# Varying a nanobody against a Bacillus YolD-like protein

The starting design is a 119-residue nanobody (VHH), modelled against a loop and several strands of a YolD-like protein from Bacillus.

Target sequence: MNNTGVPKMKGRGMVKWQPFASMPEQFAGIKQIVEEHTKIPRPILTQDAKEEIERELLESMKLQKTIMISYYQNGQILHETVVTKVIARQTRMVFFQDLFGFTLRLKFDDIVSVD

Starting nanobody: EVQLVESGGGLVQAGGSLRLSCAASGNTVSDAAMGWYRQAPGKQRVVVASIKSRGRTYYPDSVKGRFTISRDNAKNTVYLQMNSLKPEDTAVYYCAKLSFRYRSKEAHWGQGTQVTVSS

Backbone model:
Amino acid sequence: MNNTGVPKMKGRGMVKWQPFASMPEQFAGIKQIVEEHTKIPRPILTQDAKEEIERELLESMKLQKTIMISYYQNGQILHETVVTKVIARQTRMVFFQDLFGFTLRLKFDDIVSVD
Amino acid sequence: EVQLVESGGGLVQAGGSLRLSCAASGNTVSDAAMGWYRQAPGKQRVVVASIKSRGRTYYPDSVKGRFTISRDNAKNTVYLQMNSLKPEDTAVYYCAKLSFRYRSKEAHWGQGTQVTVSS
């Protein structure tokens, strides 16, 4: 089992994929790899890890506390300092405000950790 | 490394205007989100204006309609036009650049410029 924990390989196309399923990995070109061209598979989190993330997001929202999140986007784990503004449970979306006041919108399942 | 140098601060009467400038070197202002923060004595540093590389802006409600951020790419300079100033606007104003360094999004700050608004 790889780090993704996915029970089977998924094909391409909408019918065969979860809405947030991993994209096939693409080989880098001949030029030097820039950081954003090295793709990794989506991390698989335990239920305990997801519950901890939810607690941290709720605390951030309640207290308007600045947190550092790690999130999966475009085959990369990115890190960003944000404040949680809205947790939209029905759509499983989380809305953050970044340091400049702009909205960062992420699926809950794309959040890997909260520091 | 990016260097940001603020200027244009000073003392002004309530209702007055000031224009702050932020000259950038070592990098361009056109490729990143730029912004202005302020810090009043005993308070946290807070954003008062931001502009994305494509021009979309953000202002908190406390300054919306009074403050305008703009960018002059030819001069590699970002401006903050502050109108209808109030004593509550008294603070050190910092220019900032927000960009990814490696896989972390980080803010880079200038030295700050003092703005004092008297009654």

All structures and binding effects here are computed, so experiments might show something different. Residues are numbered sequentially along each chain, without an antibody numbering scheme.

The interface has two main patches. In the first, the target's loop residue F100 is surrounded by binder A33, Y37, V47, S50, A96 and L98, with L98 also reaching target L99. Binder Y37 and S50 hydrogen-bond to the backbone of target L99 and F100, respectively. Alongside, binder S50, K52, R56 and Y58, all in CDR2, lie against target F102.

In the second patch, CDR3 meets a target strand. Binder R103 and K105 form backbone hydrogen bonds with target H79, and K105 makes a salt bridge to target E80. R103 also contacts target E35, Q76 and L78. The binder has its own F100, which rests on target L78.

Each variant is compared with the incumbent, the best design up to that point.

## R56N

If R56N is introduced, the predicted verdict for binding is essentially no change. In CDR2, the arginine lies against target F102, while the shorter asparagine only grazes it. That contact seems to contribute little, perhaps because other CDR2 residues also cover the ring. The starting design remains the incumbent.

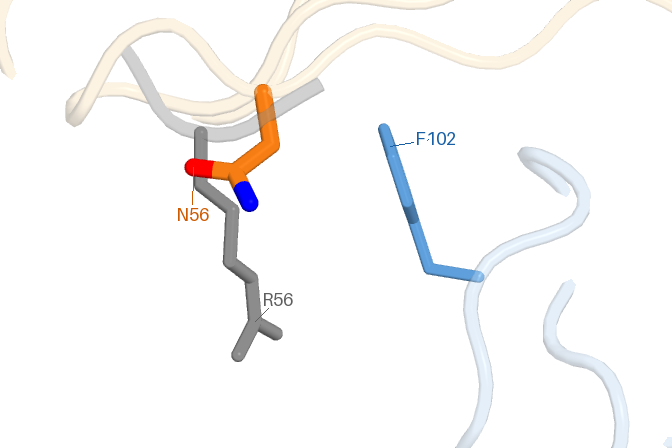
R56N beside target F102, with the old side chain in gray, the new one in orange and the target in blue. Throughout, dashed lines are the polar contacts of just the one model drawn; the text goes by what most predictions agree on, which may be fewer bonds.

## A107L

The binder bearing A107L is predicted to engage the target more tightly than the incumbent does. Alanine at this CDR3 position hardly reaches target L99, whereas leucine settles against both L99 and F100 of the target loop. The larger nonpolar side chain probably helps by shielding more of that hydrophobic loop from water. A107L is carried forward.

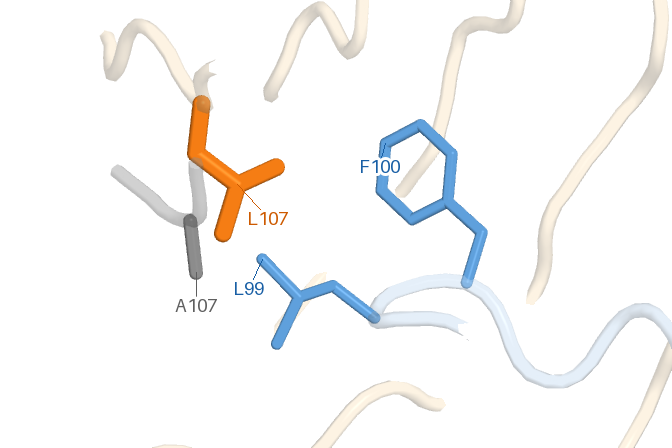
A107L with target L99 and F100.

## F100W

The F100W variant is expected to leave this binder better able to bind the target. The CDR3 phenylalanine rests on target L78, and tryptophan keeps that contact while extending to target E80. Elsewhere, binder Y58 loses a contact with target F100, and binder L98 loses one with target L99. The broader ring's coverage of the strand appears to outweigh those losses. F100W joins A107L in the incumbent.

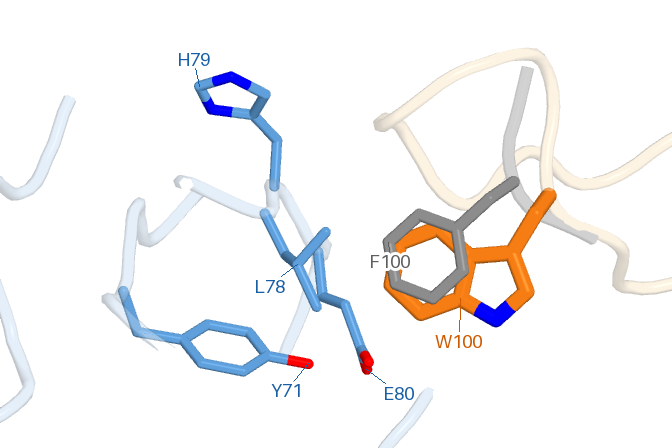
Binder mutation F100W with target Y71, L78, H79 and E80.

## K97W

According to the prediction, the K97W mutant should bind the target far less avidly than the incumbent. Lysine and tryptophan alike only brush target F100, so the contacts do not explain the drop. One possibility is that a bulky ring at the base of CDR3 disturbs the loop's shape. K97 stays.

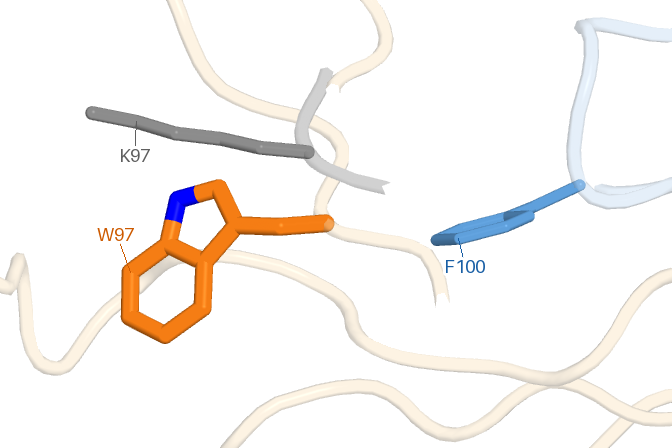
K97W near target F100.

## K105A

K105A is assessed as probably a much worse binder. In the incumbent, this CDR3 lysine pairs its backbone with target H79 and lies against target E80. With alanine, the binder cannot be placed reliably on the target, so there are no new contacts to read.

Alanine can still form backbone hydrogen bonds, which suggests that the side chain matters, through its length or its positive charge beside the acidic E80. The mutation is dropped.

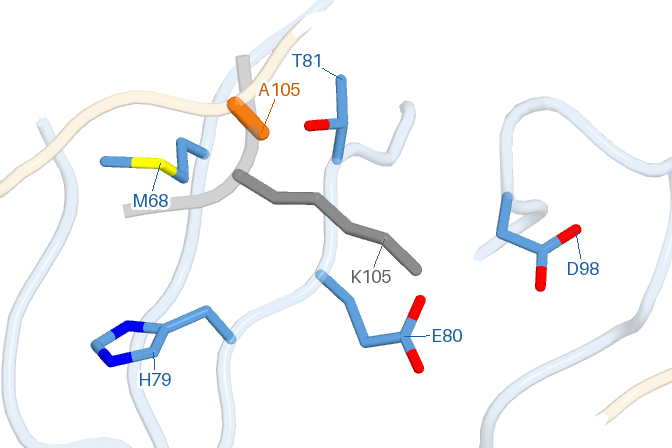
K105A with target H79, E80, T81 and D98.

## G35S

Assuming the binder acquires G35S, the complex is predicted to be far less stable. This CDR1 glycine scarcely meets target F100. Serine presses against the ring, and the binder shifts on the target. Glycine probably leaves room that the ring needs, so an added contact can be a sign of crowding. G35 is kept.

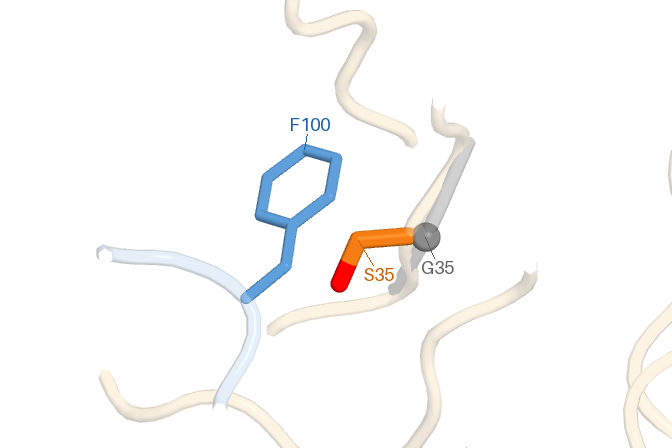
G35S beside target F100, with the old binder laid onto the new pose.

## W100R and Y102R

If W100R and Y102R are introduced together in CDR3, the predicted verdict is severe impairment. Binder W100 covers target L78 and E80, but arginine only skims L78. The backbone hydrogen bond between binder K105 and target H79 also disappears. Binder position 102 has no consistent target contact as either tyrosine or arginine. The contacts point toward W100R, although this pair cannot separate the two effects. Neither mutation is kept.

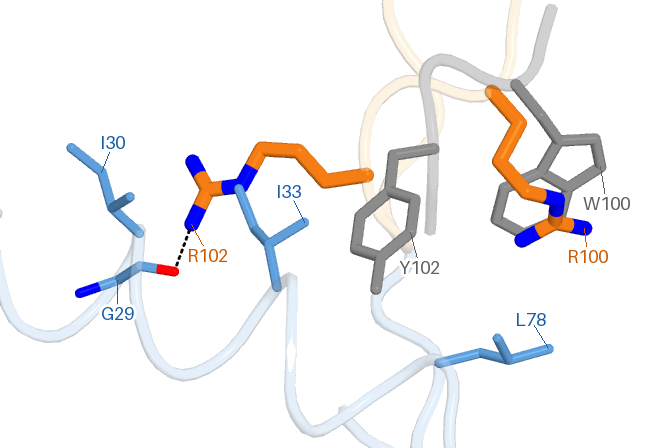
W100R and Y102R with target G29, I30, I33 and L78, the old binder laid onto the new pose.

## W100R

The binder bearing W100R alone is modelled as engaging the target much less tightly than the incumbent does. The tryptophan's packing on target L78 and E80 gives way to glancing contact with target Y71 and L78, and binder K105 again loses its backbone bond to target H79.

W100R is therefore enough for a large loss without Y102R. A flexible, charged side chain seems a poor substitute for a flat ring that covers the leucine and may steady the nearby backbone pairing. W100 stays.

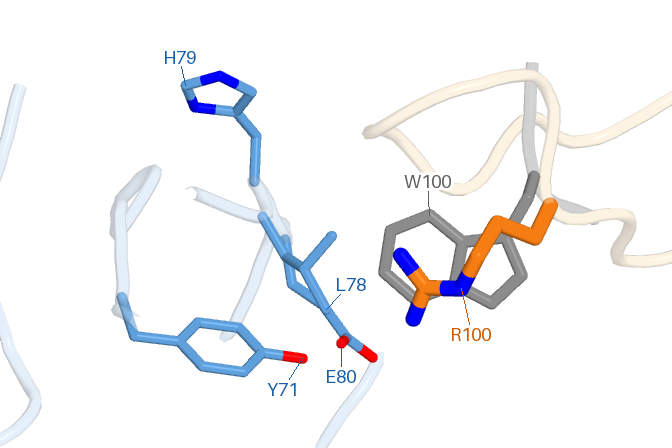
W100R with target Y71, L78, H79 and E80.

## L107I

The L107I variant is expected to leave this binder about as able to bind the target as before. Leucine contacts target L99 and F100, while isoleucine, which branches closer to the backbone, keeps only L99. Taken with the alanine comparison, this suggests that solid hydrophobic contact with target L99 is the position's main contribution. The incumbent retains L107.

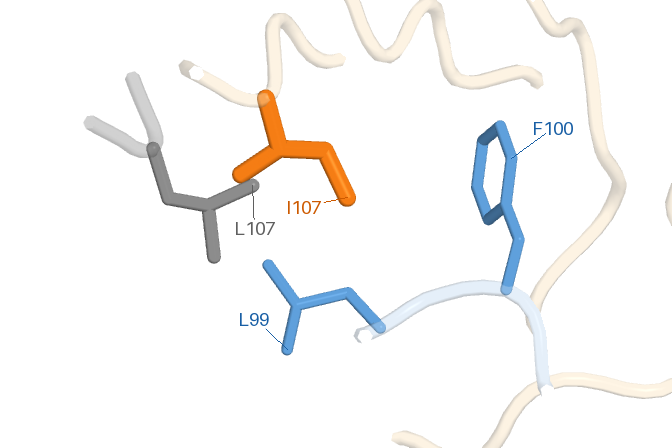
L107I with target L99 and F100.

## K52M and Y102G

The mutant carrying K52M and Y102G should, by prediction, bind far less avidly than the incumbent. Before the change, binder K52 in CDR2 lies against target F102, and binder Y102 has no lasting target contact. Afterward, no dependable arrangement of the complex emerges. Either mutation could be responsible on this evidence, and both are set aside.

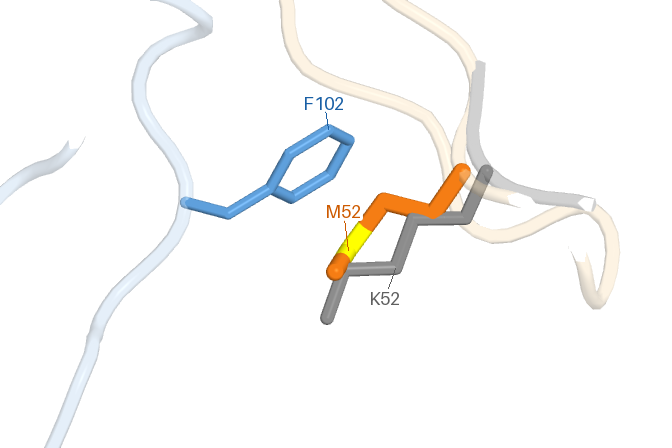
K52M beside target F102, with the double variant laid onto the incumbent's pose.

## K52M

K52M alone is likely, on the computed evidence, to give a much worse binder. The lysine contacts target F102, whereas the methionine variant has no trustworthy placement. This mutation thus suffices for a large loss without Y102G.

Methionine roughly preserves lysine's length and nonpolar reach, so the charged tip may matter, although the contact with F102 does not establish how. K52 stays.

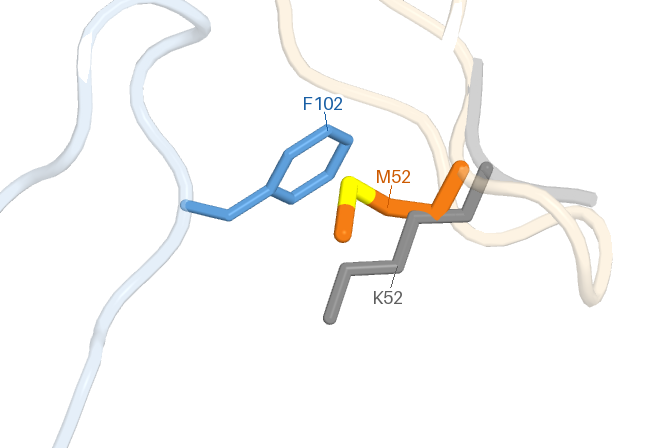
K52M beside target F102, with the single variant laid onto the incumbent's pose.

## K52W and R103V

Should the binder acquire K52W and R103V, the complex is expected to be far less stable. In the incumbent, binder K52 meets target F102, while binder R103 lies on target L78 and pairs its backbone with target H79. The variant's position on the target is uncertain.

Tryptophan removes the same charge that methionine does and adds bulk, and valine shortens the reach toward L78. Neither mutation is tested alone, so the blame cannot be divided. The incumbent stands.

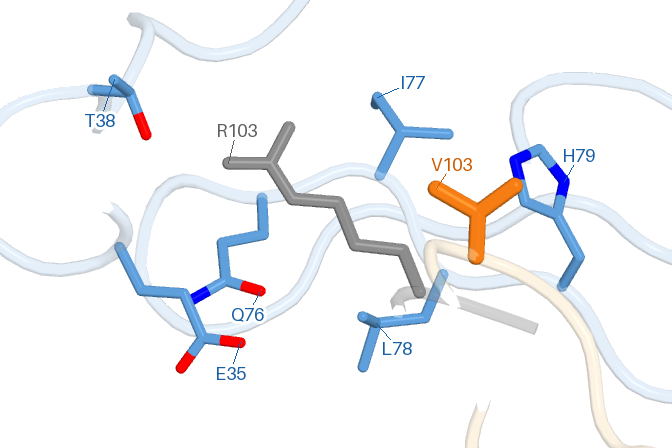
R103V with target Q76, I77, L78 and H79, the variant laid onto the incumbent's pose.

## S50Q and R103Y

With S50Q and R103Y introduced, the prediction is a large impairment of binding. Binder S50 hydrogen-bonds to the backbone of target F100 and fits against target F100 and F102, while binder R103 contacts target L78 and H79. No reliable complex is obtained for the variant. Glutamine may be too long for the serine's niche, or tyrosine may fit poorly along the strand. Neither is carried forward.

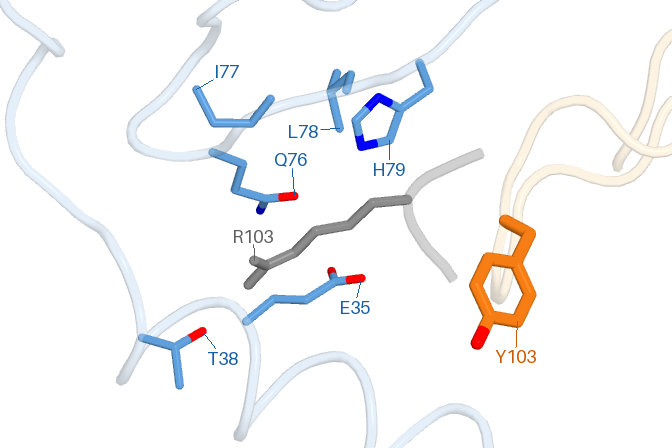
R103Y with target Q76, I77, L78 and H79, the variant laid onto the incumbent's pose.

## G35T

The binder bearing G35T is predicted to hold the target much less tightly than the incumbent does. Glycine sits at the very edge of contact with target F100, and with threonine the binder finds no convincing placement. Since serine also fares badly, the simplest inference is that even a small side chain here intrudes on the ring's space. G35 remains.

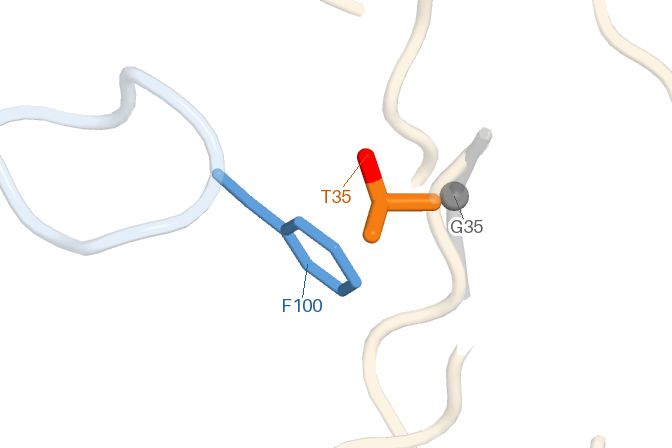
G35T beside target F100, with the variant laid onto the incumbent's pose.

## Y102G and R103N

The variant combining Y102G and R103N is expected to leave the binder better able to bind the target. Like the arginine it replaces, N103 rests on target L78 and pairs its backbone with target H79. It also adds a hydrogen bond to the backbone of target I77. Binder position 102 makes no persistent contact before or after.

A short amide is well suited to bonding with exposed strand backbone, and glycine may let CDR3 bend to accommodate it. No variant isolates either mutation, so the credit belongs to the pair. Both enter the incumbent.

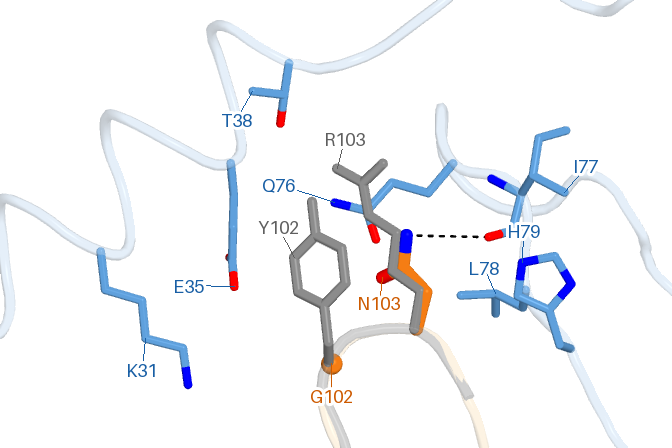
Y102G and R103N with target residues including Q76, I77, L78 and H79.

## L98F

The L98F mutant is predicted to bind far less avidly than the incumbent. Leucine at this CDR3 position contacts target F100, while phenylalanine spreads across target D98, L99 and F100. However, binder W100 loses its contact with target E80. The larger ring may gain ground on the loop at the expense of CDR3's fit along the strand. L98 is retained.

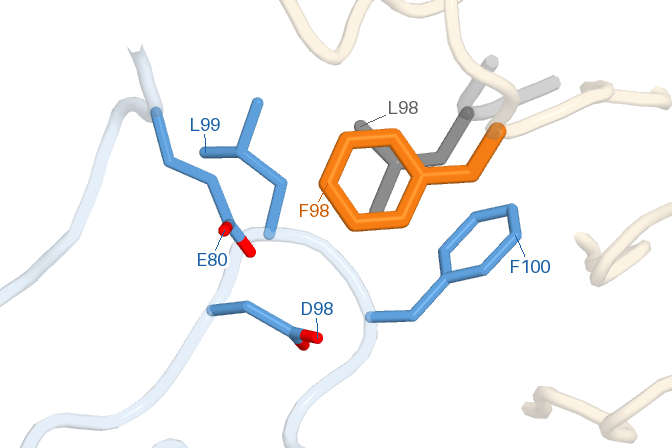
L98F with target E80, D98, L99 and F100.

## The resulting design

The best design overall carries F100W, Y102G, R103N and A107L, all in CDR3. It is predicted to bind far better than the starting design, and its interface is modelled with confidence.

Final nanobody: EVQLVESGGGLVQAGGSLRLSCAASGNTVSDAAMGWYRQAPGKQRVVVASIKSRGRTYYPDSVKGRFTISRDNAKNTVYLQMNSLKPEDTAVYYCAKLSWRGNSKELHWGQGTQVTVSS

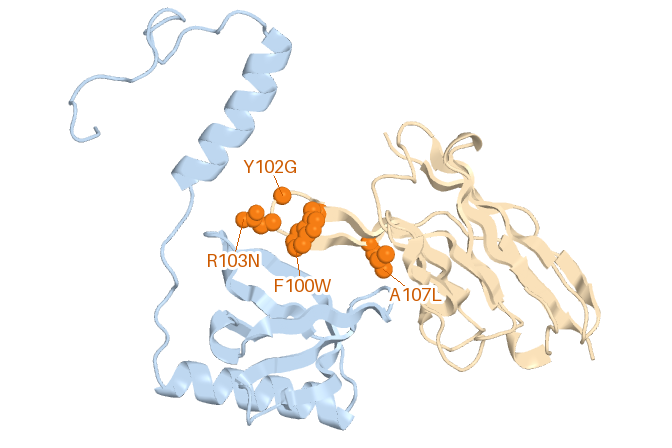
The final complex, with the target in pale blue, the binder in pale orange and the side chains that differ from the start as orange spheres.

## What this target wants from a binder

Around target L99 and F100, the predictions favor a largely hydrophobic pocket with room for the ring. Binder A33, V47, A96 and L98 line it, Y37 and S50 bond to the loop's backbone, and leucine or isoleucine at position 107 covers target L99. Beside target F102, the favored design keeps binder K52 and Y58, while position 56 accepts arginine or asparagine.

Along target I77 to E80, the predictions favor backbone pairing supported by suitable binder side chains: a broad aromatic ring at 100, lysine at 105, and glycine at 102 together with asparagine at 103.

They disfavor serine or threonine at binder position 35, methionine at 52, tryptophan at 97, phenylalanine at 98, arginine at 100 and alanine at 105. Extra bulk appears useful where it extends coverage of the target while leaving both the pocket and the fit along the strand intact.